# Designing a minibinder for a putative pterin-4-alpha-carbinolamine dehydratase

The target is a bacterial protein annotated as a putative pterin-4-alpha-carbinolamine dehydratase. Its binding site combines the face of a helix with the exposed edge of a neighboring strand.

Target sequence: MSELKEKHCTPCKKETTPLNAEEIKHFKKKINEDWKVVDDKKIRKSFSVKDFNAAIAFAQKIAVLADEEDHHPDLGVHYGSVEVEISTHNIGGLSPNDFILAAKIDAI

The starting minibinder, 71 residues long: RAAEFERAFEAIRRFYLFLRRRYARRNGTTEELSVRIDGDTLTATIIFRAKNGEILFRAVLIFRLRKRLRR

Co-folded model of the target and the binder:
Amino acid sequence: MSELKEKHCTPCKKETTPLNAEEIKHFKKKINEDWKVVDDKKIRKSFSVKDFNAAIAFAQKIAVLADEEDHHPDLGVHYGSVEVEISTHNIGGLSPNDFILAAKIDAI
Amino acid sequence: RAAEFERAFEAIRRFYLFLRRRYARRNGTTEELSVRIDGDTLTATIIFRAKNGEILFRAVLIFRLRKRLRR
Repeated sequence: MSELKEKHCTPCKKETTPLNAEEIKHFKKKINEDWKVVDDKKIRKSFSVKDFNAAIAFAQKIAVLADEEDHHPDLGVHYGSVEVEISTHNIGGLSPNDFILAAKIDAI
Repeated sequence: RAAEFERAFEAIRRFYLFLRRRYARRNGTTEELSVRIDGDTLTATIIFRAKNGEILFRAVLIFRLRKRLRR
């Protein structure tokens, strides 16, 4: 139960304080090293795929996970890649949910 | 070239319908699908929002025509 991909996202109240830089470093160690932290407010990773249909198929798998967790990324779908960006919009930054979703996406 | 865009559009449309099935049961959900072709690039934007305006899902899909080899 210690791995992030085995956890579940829980609702964040809008009064919740976003993760600080030290907390972000802690969670960042638990996901694939290719995830980038942007302005301490979001995380971003590009996933390589074969072509456009593969990009859409990957995006569909992400959409299933996001719906199950009720935590939703922003996607850029291209021929050969899917860019995934995750943040907790209602608190204006990052929460543990962002890293839980990232870990689950890594495991696809 | 029109056939390539048509195939990309069909793939995007199937993806959109897949998303719509998942979000259609949420009361008050709004949805946007826009498609633009600029030269050799098709760009589609899909957004699902909750009643309060919160984004539930957002994707930008970009399909660029591949250059054909002459024979």

The binder's first helix lies along the target's helical face, from target Phe52 to Asp67. Its third strand pairs with the target's strand through backbone hydrogen bonds to Leu75 and Val77.

All structures and binding outcomes here are computational estimates, and none has been measured. Each variant is built on the best design so far, the current lead, and compared with it.

## The binder's ends and the helix near target Asp67

K67E leaves predicted binding about the same. Binder position 67 sits in the tail after the third strand, where neither lysine nor glutamate keeps a steady contact with the target. That probably explains why reversing the charge matters so little, and the starting design remains the lead.

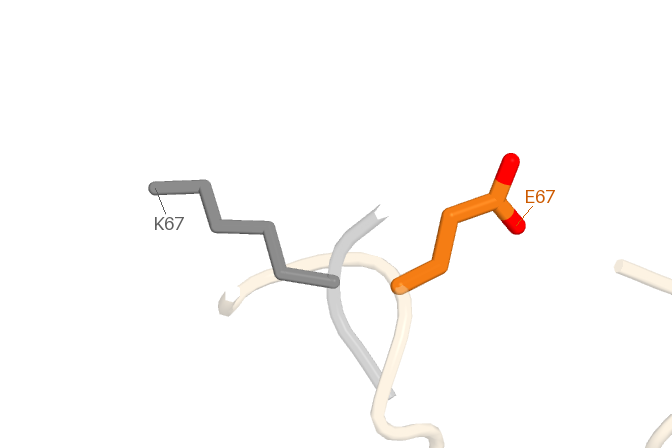
K67E, with the old side chain gray and the new one orange; target residues, blue in these close-ups, are too distant to appear here. In every panel, a dashed line is a polar contact in that particular model; the discussion ignores those that don't recur across predictions.

A2S + R22F makes predicted binding stronger and becomes the current lead. Binder residue 2 has no lasting contact as alanine or serine. In the first helix, Arg22 rests against target Val64 and forms a salt bridge with Asp67, whereas Phe22 packs against both. Elsewhere, binder Ala59 gains contact with target Leu75 and binder Leu61 with target Phe52, while binder Phe18 loses target Val64. A ring covering the nonpolar valine is a plausible source of the gain, though neither substitution is tested alone.

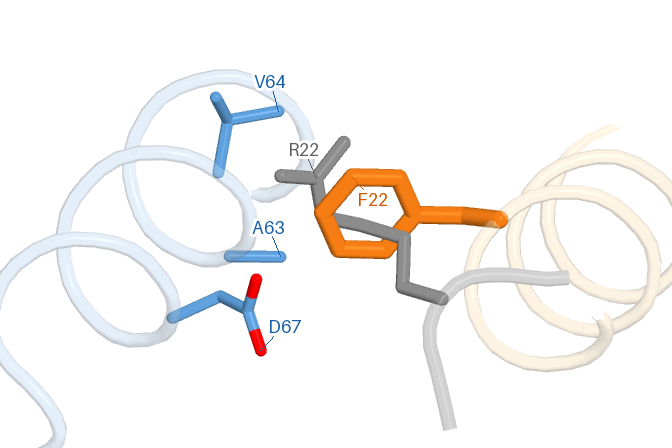
R22F beside target Ala63, Val64 and Asp67.

## The nonpolar face of the third strand

With F63I, predicted binding is much weaker, so the lead keeps Phe63. This binder ring touches target Phe52 and Tyr79, but isoleucine reaches only Phe52. Binder Ala8, Ala59 and Leu61 also lose their respective contacts with target Phe52, Leu75 and Ile56. Being hydrophobic is apparently not enough here: the ring's reach and flat shape may help seat the surrounding interface.

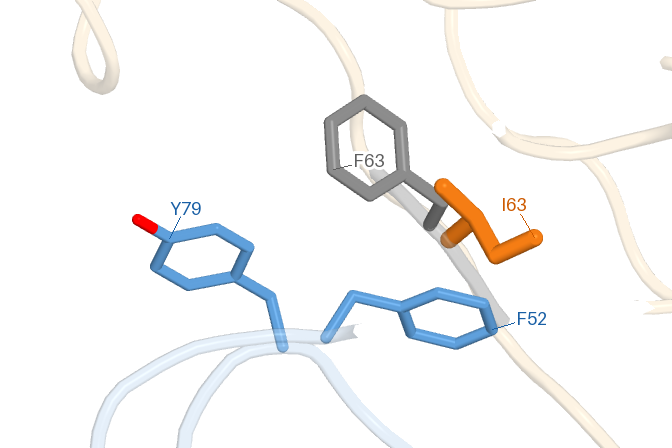
F63I with target Phe52 and Tyr79.

F57A also weakens predicted binding sharply and is dropped. Binder Phe57 packs against Ala63 in the target's helix and Leu75 in its strand, spanning the two halves of the site. Alanine holds neither contact, and the binder adopts a different pose, suggesting that the ring serves as an anchor.

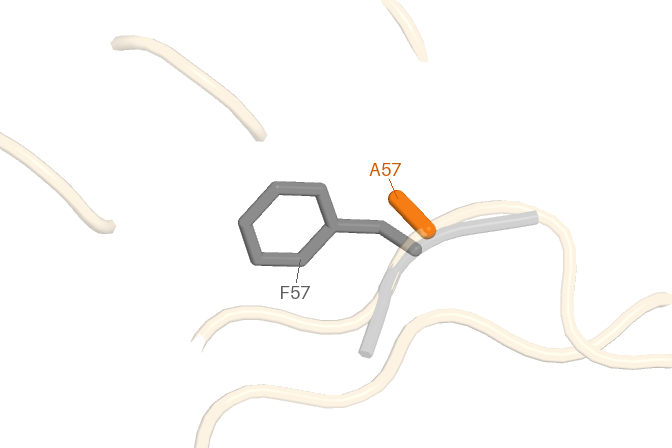
F57A, with the old binder overlaid on the new pose and no target residue near enough to draw.

L61H gives far weaker predicted binding, and leucine stays. Binder Leu61 sits against a hydrophobic cluster of target Phe52, Ile56 and Val77. With histidine, the pose changes and the position has no stable contact. A polar ring is probably a poor match for side chains that offer it no hydrogen-bonding partner.

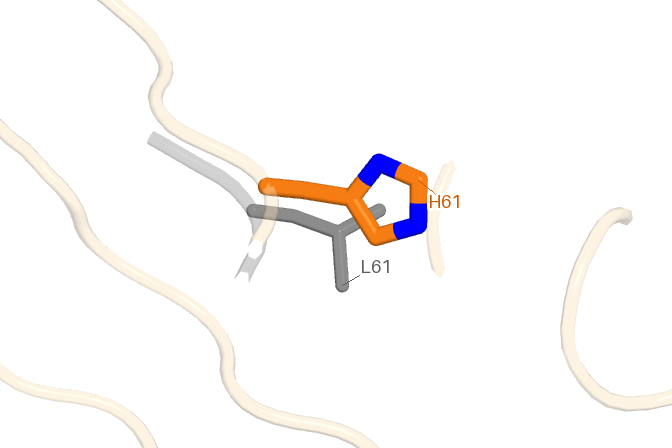
L61H, with the old binder laid over the new pose and no target residue within drawing range.

## The middle of the helix and the strand pairing

F18W strengthens predicted binding and is carried forward. In the lead it replaces, binder Phe18 touches only target Gln60. Tryptophan keeps that contact and also reaches target Val64, restoring a contact lost with A2S + R22F. Its larger ring system likely covers more of this turn of the target helix.

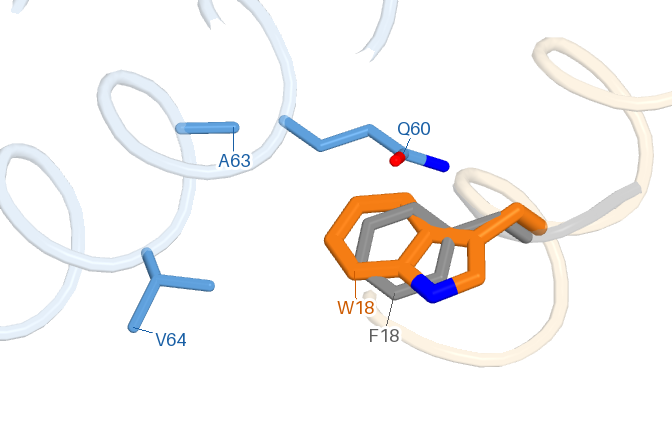
F18W alongside target Gln60, Ala63 and Val64.

Predicted binding is essentially unchanged by V60I + I62T, and the pair is not kept. Binder residue 60 still hydrogen-bonds to target Leu75 and Val77, and residue 62 to Val77, although threonine gives up packing against target His78. These bonds join backbone to backbone, and all the side chains involved are beta-branched and suit strands, which may explain the tolerance.

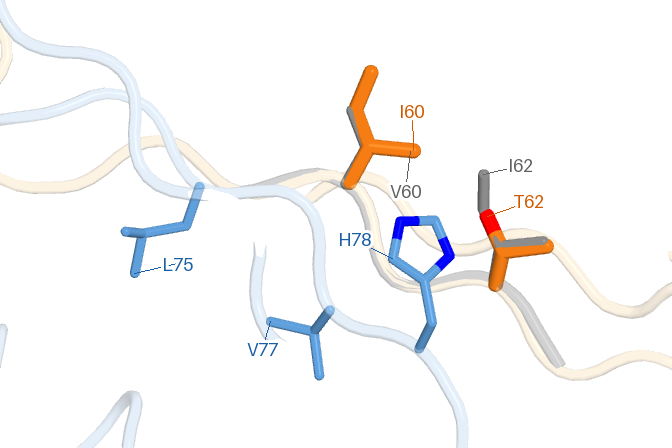
V60I + I62T across from target Leu75, Val77 and His78.

## Around target Phe52 and the strand edge

I12W makes predicted binding weaker, so Ile12 remains. This residue of the binder's helix packs against target Phe52, while tryptophan only grazes it, and binder Leu61 loses contact with target Ile56. The bulk that helps at position 18 seems to fit poorly here, where the binder's helix and strand converge on the same target ring.

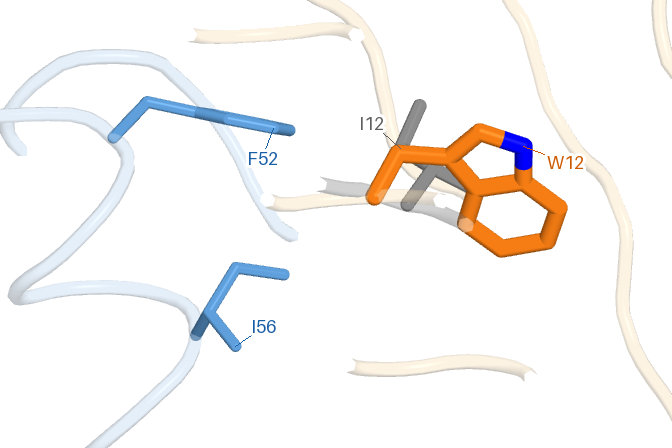
I12W near target Phe52 and Ile56.

I62T + R71Q makes little difference to predicted binding, and the lead stands. Binder Thr62 again keeps the backbone bond to target Val77 and loses the packing against His78. Position 71, at the binder's very end, has no persistent contact as arginine or glutamine.

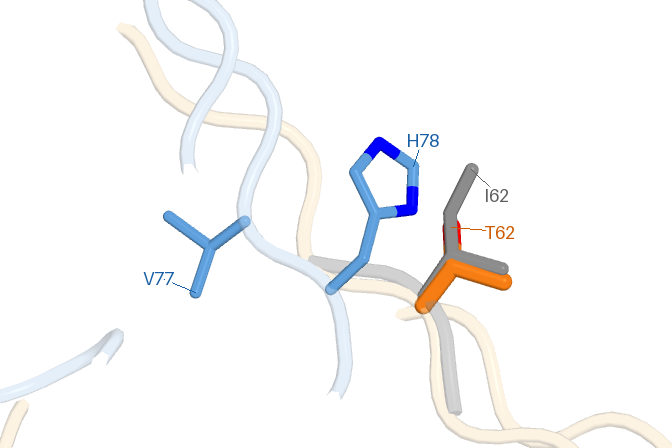
I62T next to target Val77 and His78.

On its own, V60I leaves predicted binding level with the current lead and is not adopted. The backbone bonds to target Leu75 and Val77 persist, and the extra carbon finds no new contact.

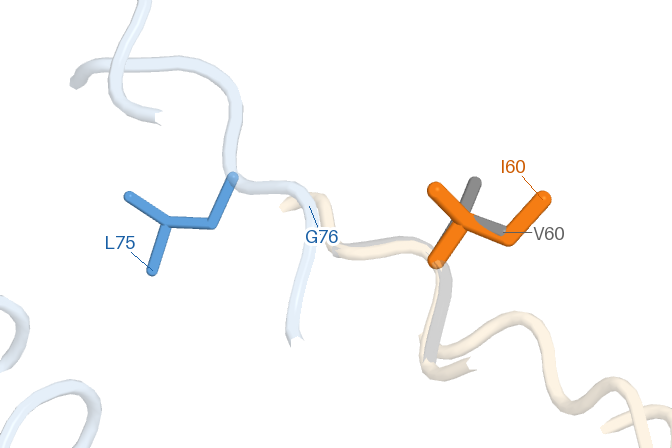
V60I with target Leu75 and Gly76.

## The helical face and its neighbors

Predicted binding weakens with W18F + L56R, and both are discarded. Returning binder position 18 to phenylalanine removes its contact with target Val64. On the binder's strand, Arg56 retains the backbone hydrogen bond to target His72 but trades packing on that residue for a salt bridge with Asp70. Binder Ala59 also loses target Leu75. Undoing F18W could account for the decline, so the effect of L56R itself is uncertain.

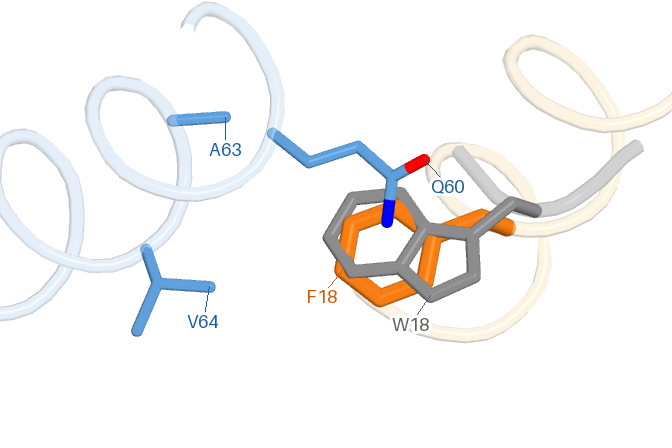
W18F facing target Gln60, Ala63 and Val64.

A11E + V60I yields about the same predicted binding, leaving the lead as it is. In the binder's helix, Glu11 preserves alanine's contact with target Phe52 and adds Asn53, while Ile60 maintains the strand pairing. The added contact brings no evident benefit, perhaps because it leaves the glutamate's charge without a partner.

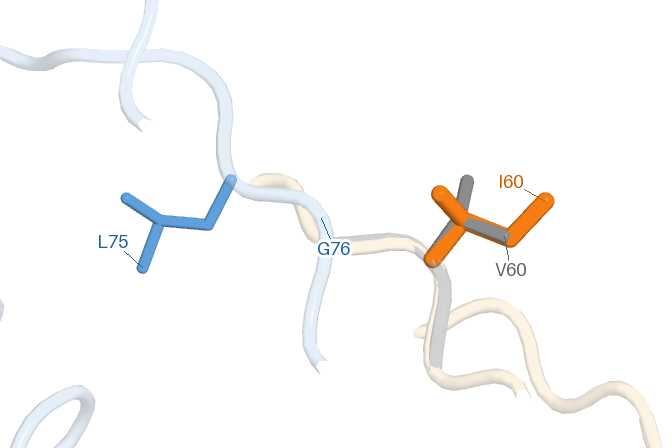
V60I, from the A11E + V60I variant, beside target Leu75 and Gly76.

F15Y + F63T greatly weakens predicted binding and is set aside. In the lead, binder Phe15 lies against target Ile56, Ala59 and Gln60, and binder Phe63 against target Phe52. The variant cannot be placed reliably on the target, so its contacts are unknown. Both substitutions bring hydroxyl groups to largely nonpolar surfaces. Given F63I, losing the ring at 63 might be enough, which leaves the effect of Tyr15 unresolved.

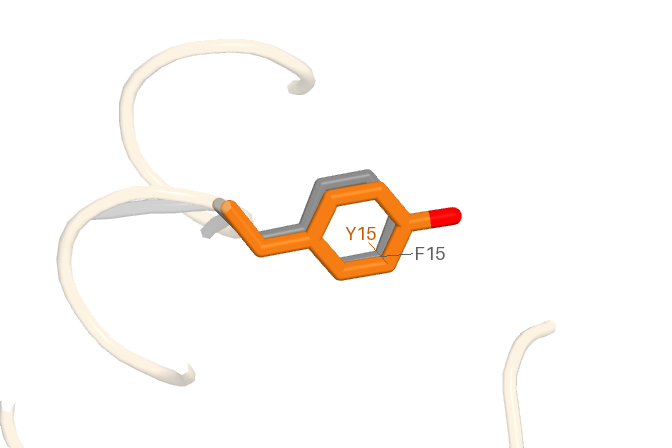
F15Y, with the old binder superimposed on the new pose and no target residue close enough to show.

For L19Y + F22A, predicted binding is far weaker, and neither substitution is retained. Binder Leu19 only brushes target Ala63, whereas binder Phe22 covers target Val64 and Asp67. No trustworthy pose emerges for the variant. Alanine may strip away useful packing, tyrosine may crowd the meeting helices, or both may happen.

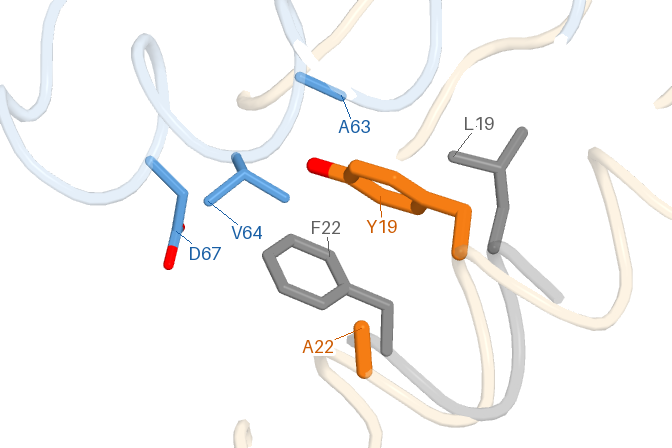
L19Y + F22A with target Ala63, Val64 and Asp67.

## Along the target strand, from Tyr79 to Asp74

R66Y has no appreciable effect on predicted binding and is not kept. Arg66, in the binder's tail, leans on target Tyr79, while the new tyrosine makes no steady contact. That peripheral interaction therefore seems to contribute little.

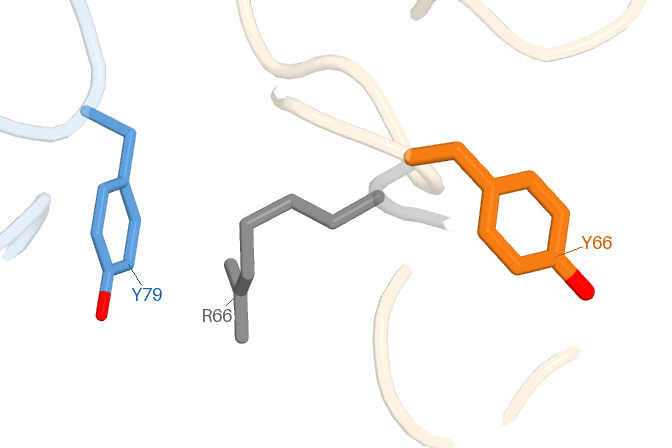
R66Y near target Tyr79.

I62T alone holds predicted binding steady, and the lead keeps isoleucine. As in the paired variants, the backbone bond to target Val77 survives and the contact with His78 disappears. With no other substitution to mask a loss, this is the clearest sign that the His78 packing is dispensable.

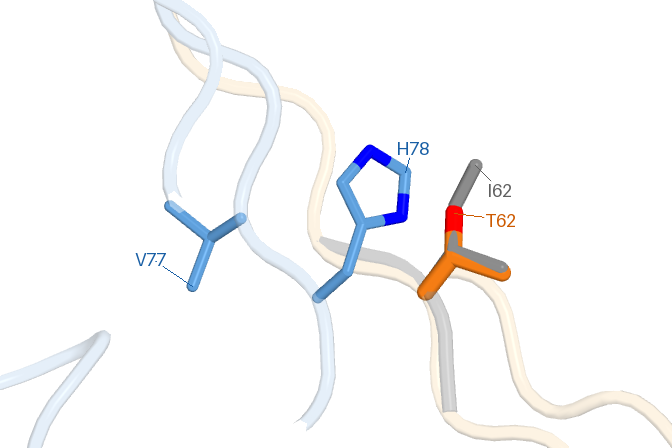
The single substitution I62T with target Val77 and His78.

R58E leaves predicted binding much weaker and is rejected. Binder Arg58 forms a salt bridge with target Asp74 as well as a backbone bond to Leu75. With glutamate, the binder's placement becomes uncertain. Putting a negative charge beside Asp74 would replace attraction with repulsion, which could unsettle the strand pairing.

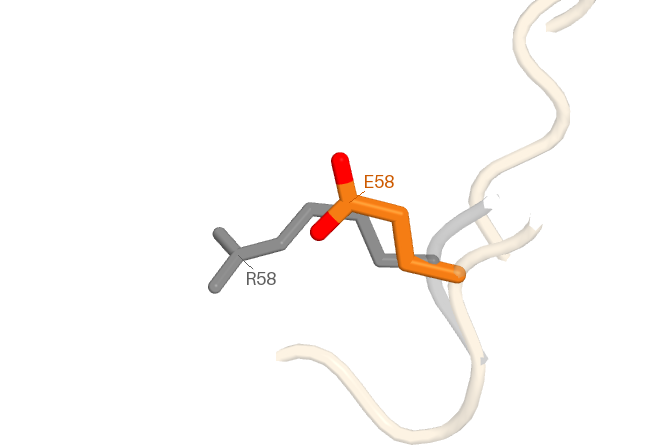
R58E, with the old binder aligned onto the new pose and no target residue near enough to include.

After A24R + V60I, predicted binding is much as before, so the lead is unchanged. Position 24 in the binder's helix makes no sustained target contact with either side chain, and Ile60 again preserves the backbone bonds to target Leu75 and Val77.

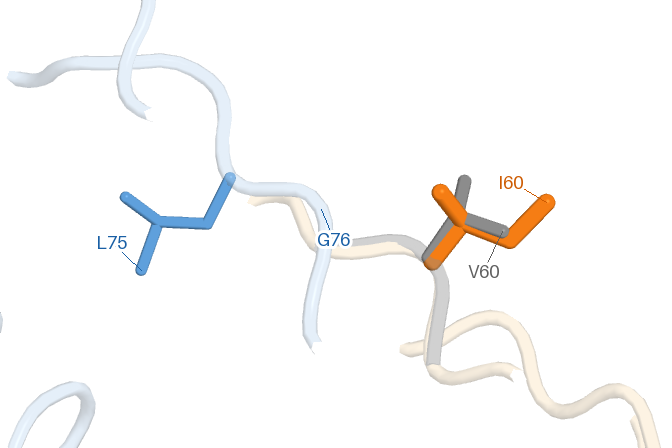
V60I, from the A24R + V60I variant, with target Leu75 and Gly76.

## The whole interface

The best design overall carries A2S + R22F + F18W. Its predicted binding is much stronger than that of the starting design, and its interface is modelled with confidence.

Final sequence: RSAEFERAFEAIRRFYLWLRRFYARRNGTTEELSVRIDGDTLTATIIFRAKNGEILFRAVLIFRLRKRLRR

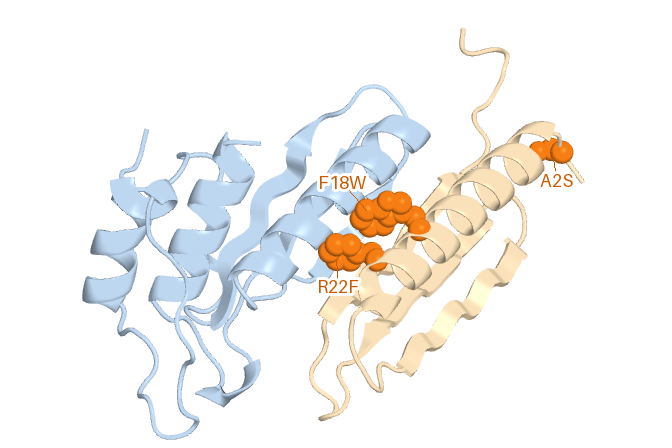
The final complex, with the target pale blue, the binder pale orange and the side chains that differ from the start as orange spheres.

The predictions favor a binder that covers the target's helical face with aromatic rings while pairing with its strand. On the binder's helix, that means tryptophan at 18 over target Gln60 and Val64. The best design also has phenylalanine at 22 against target Val64 and Asp67, and at 15 against Ile56, Ala59 and Gln60, though neither position is tested alone. At binder position 12, compact isoleucine suits target Phe52 better than tryptophan does.

On the binder's strand, the predictions favor phenylalanine at 57 and 63, nonpolar leucine at 61, and positively charged arginine at 58 opposite target Asp74. Binder positions 60 and 62 appear to contribute mainly through their backbones and accept the beta-branched alternatives tried, while the tail substitutions change little. The changes to avoid are shrinking the rings at 57 or 63, adding polarity at 61, adding bulk at 12 and placing a negative charge at 58.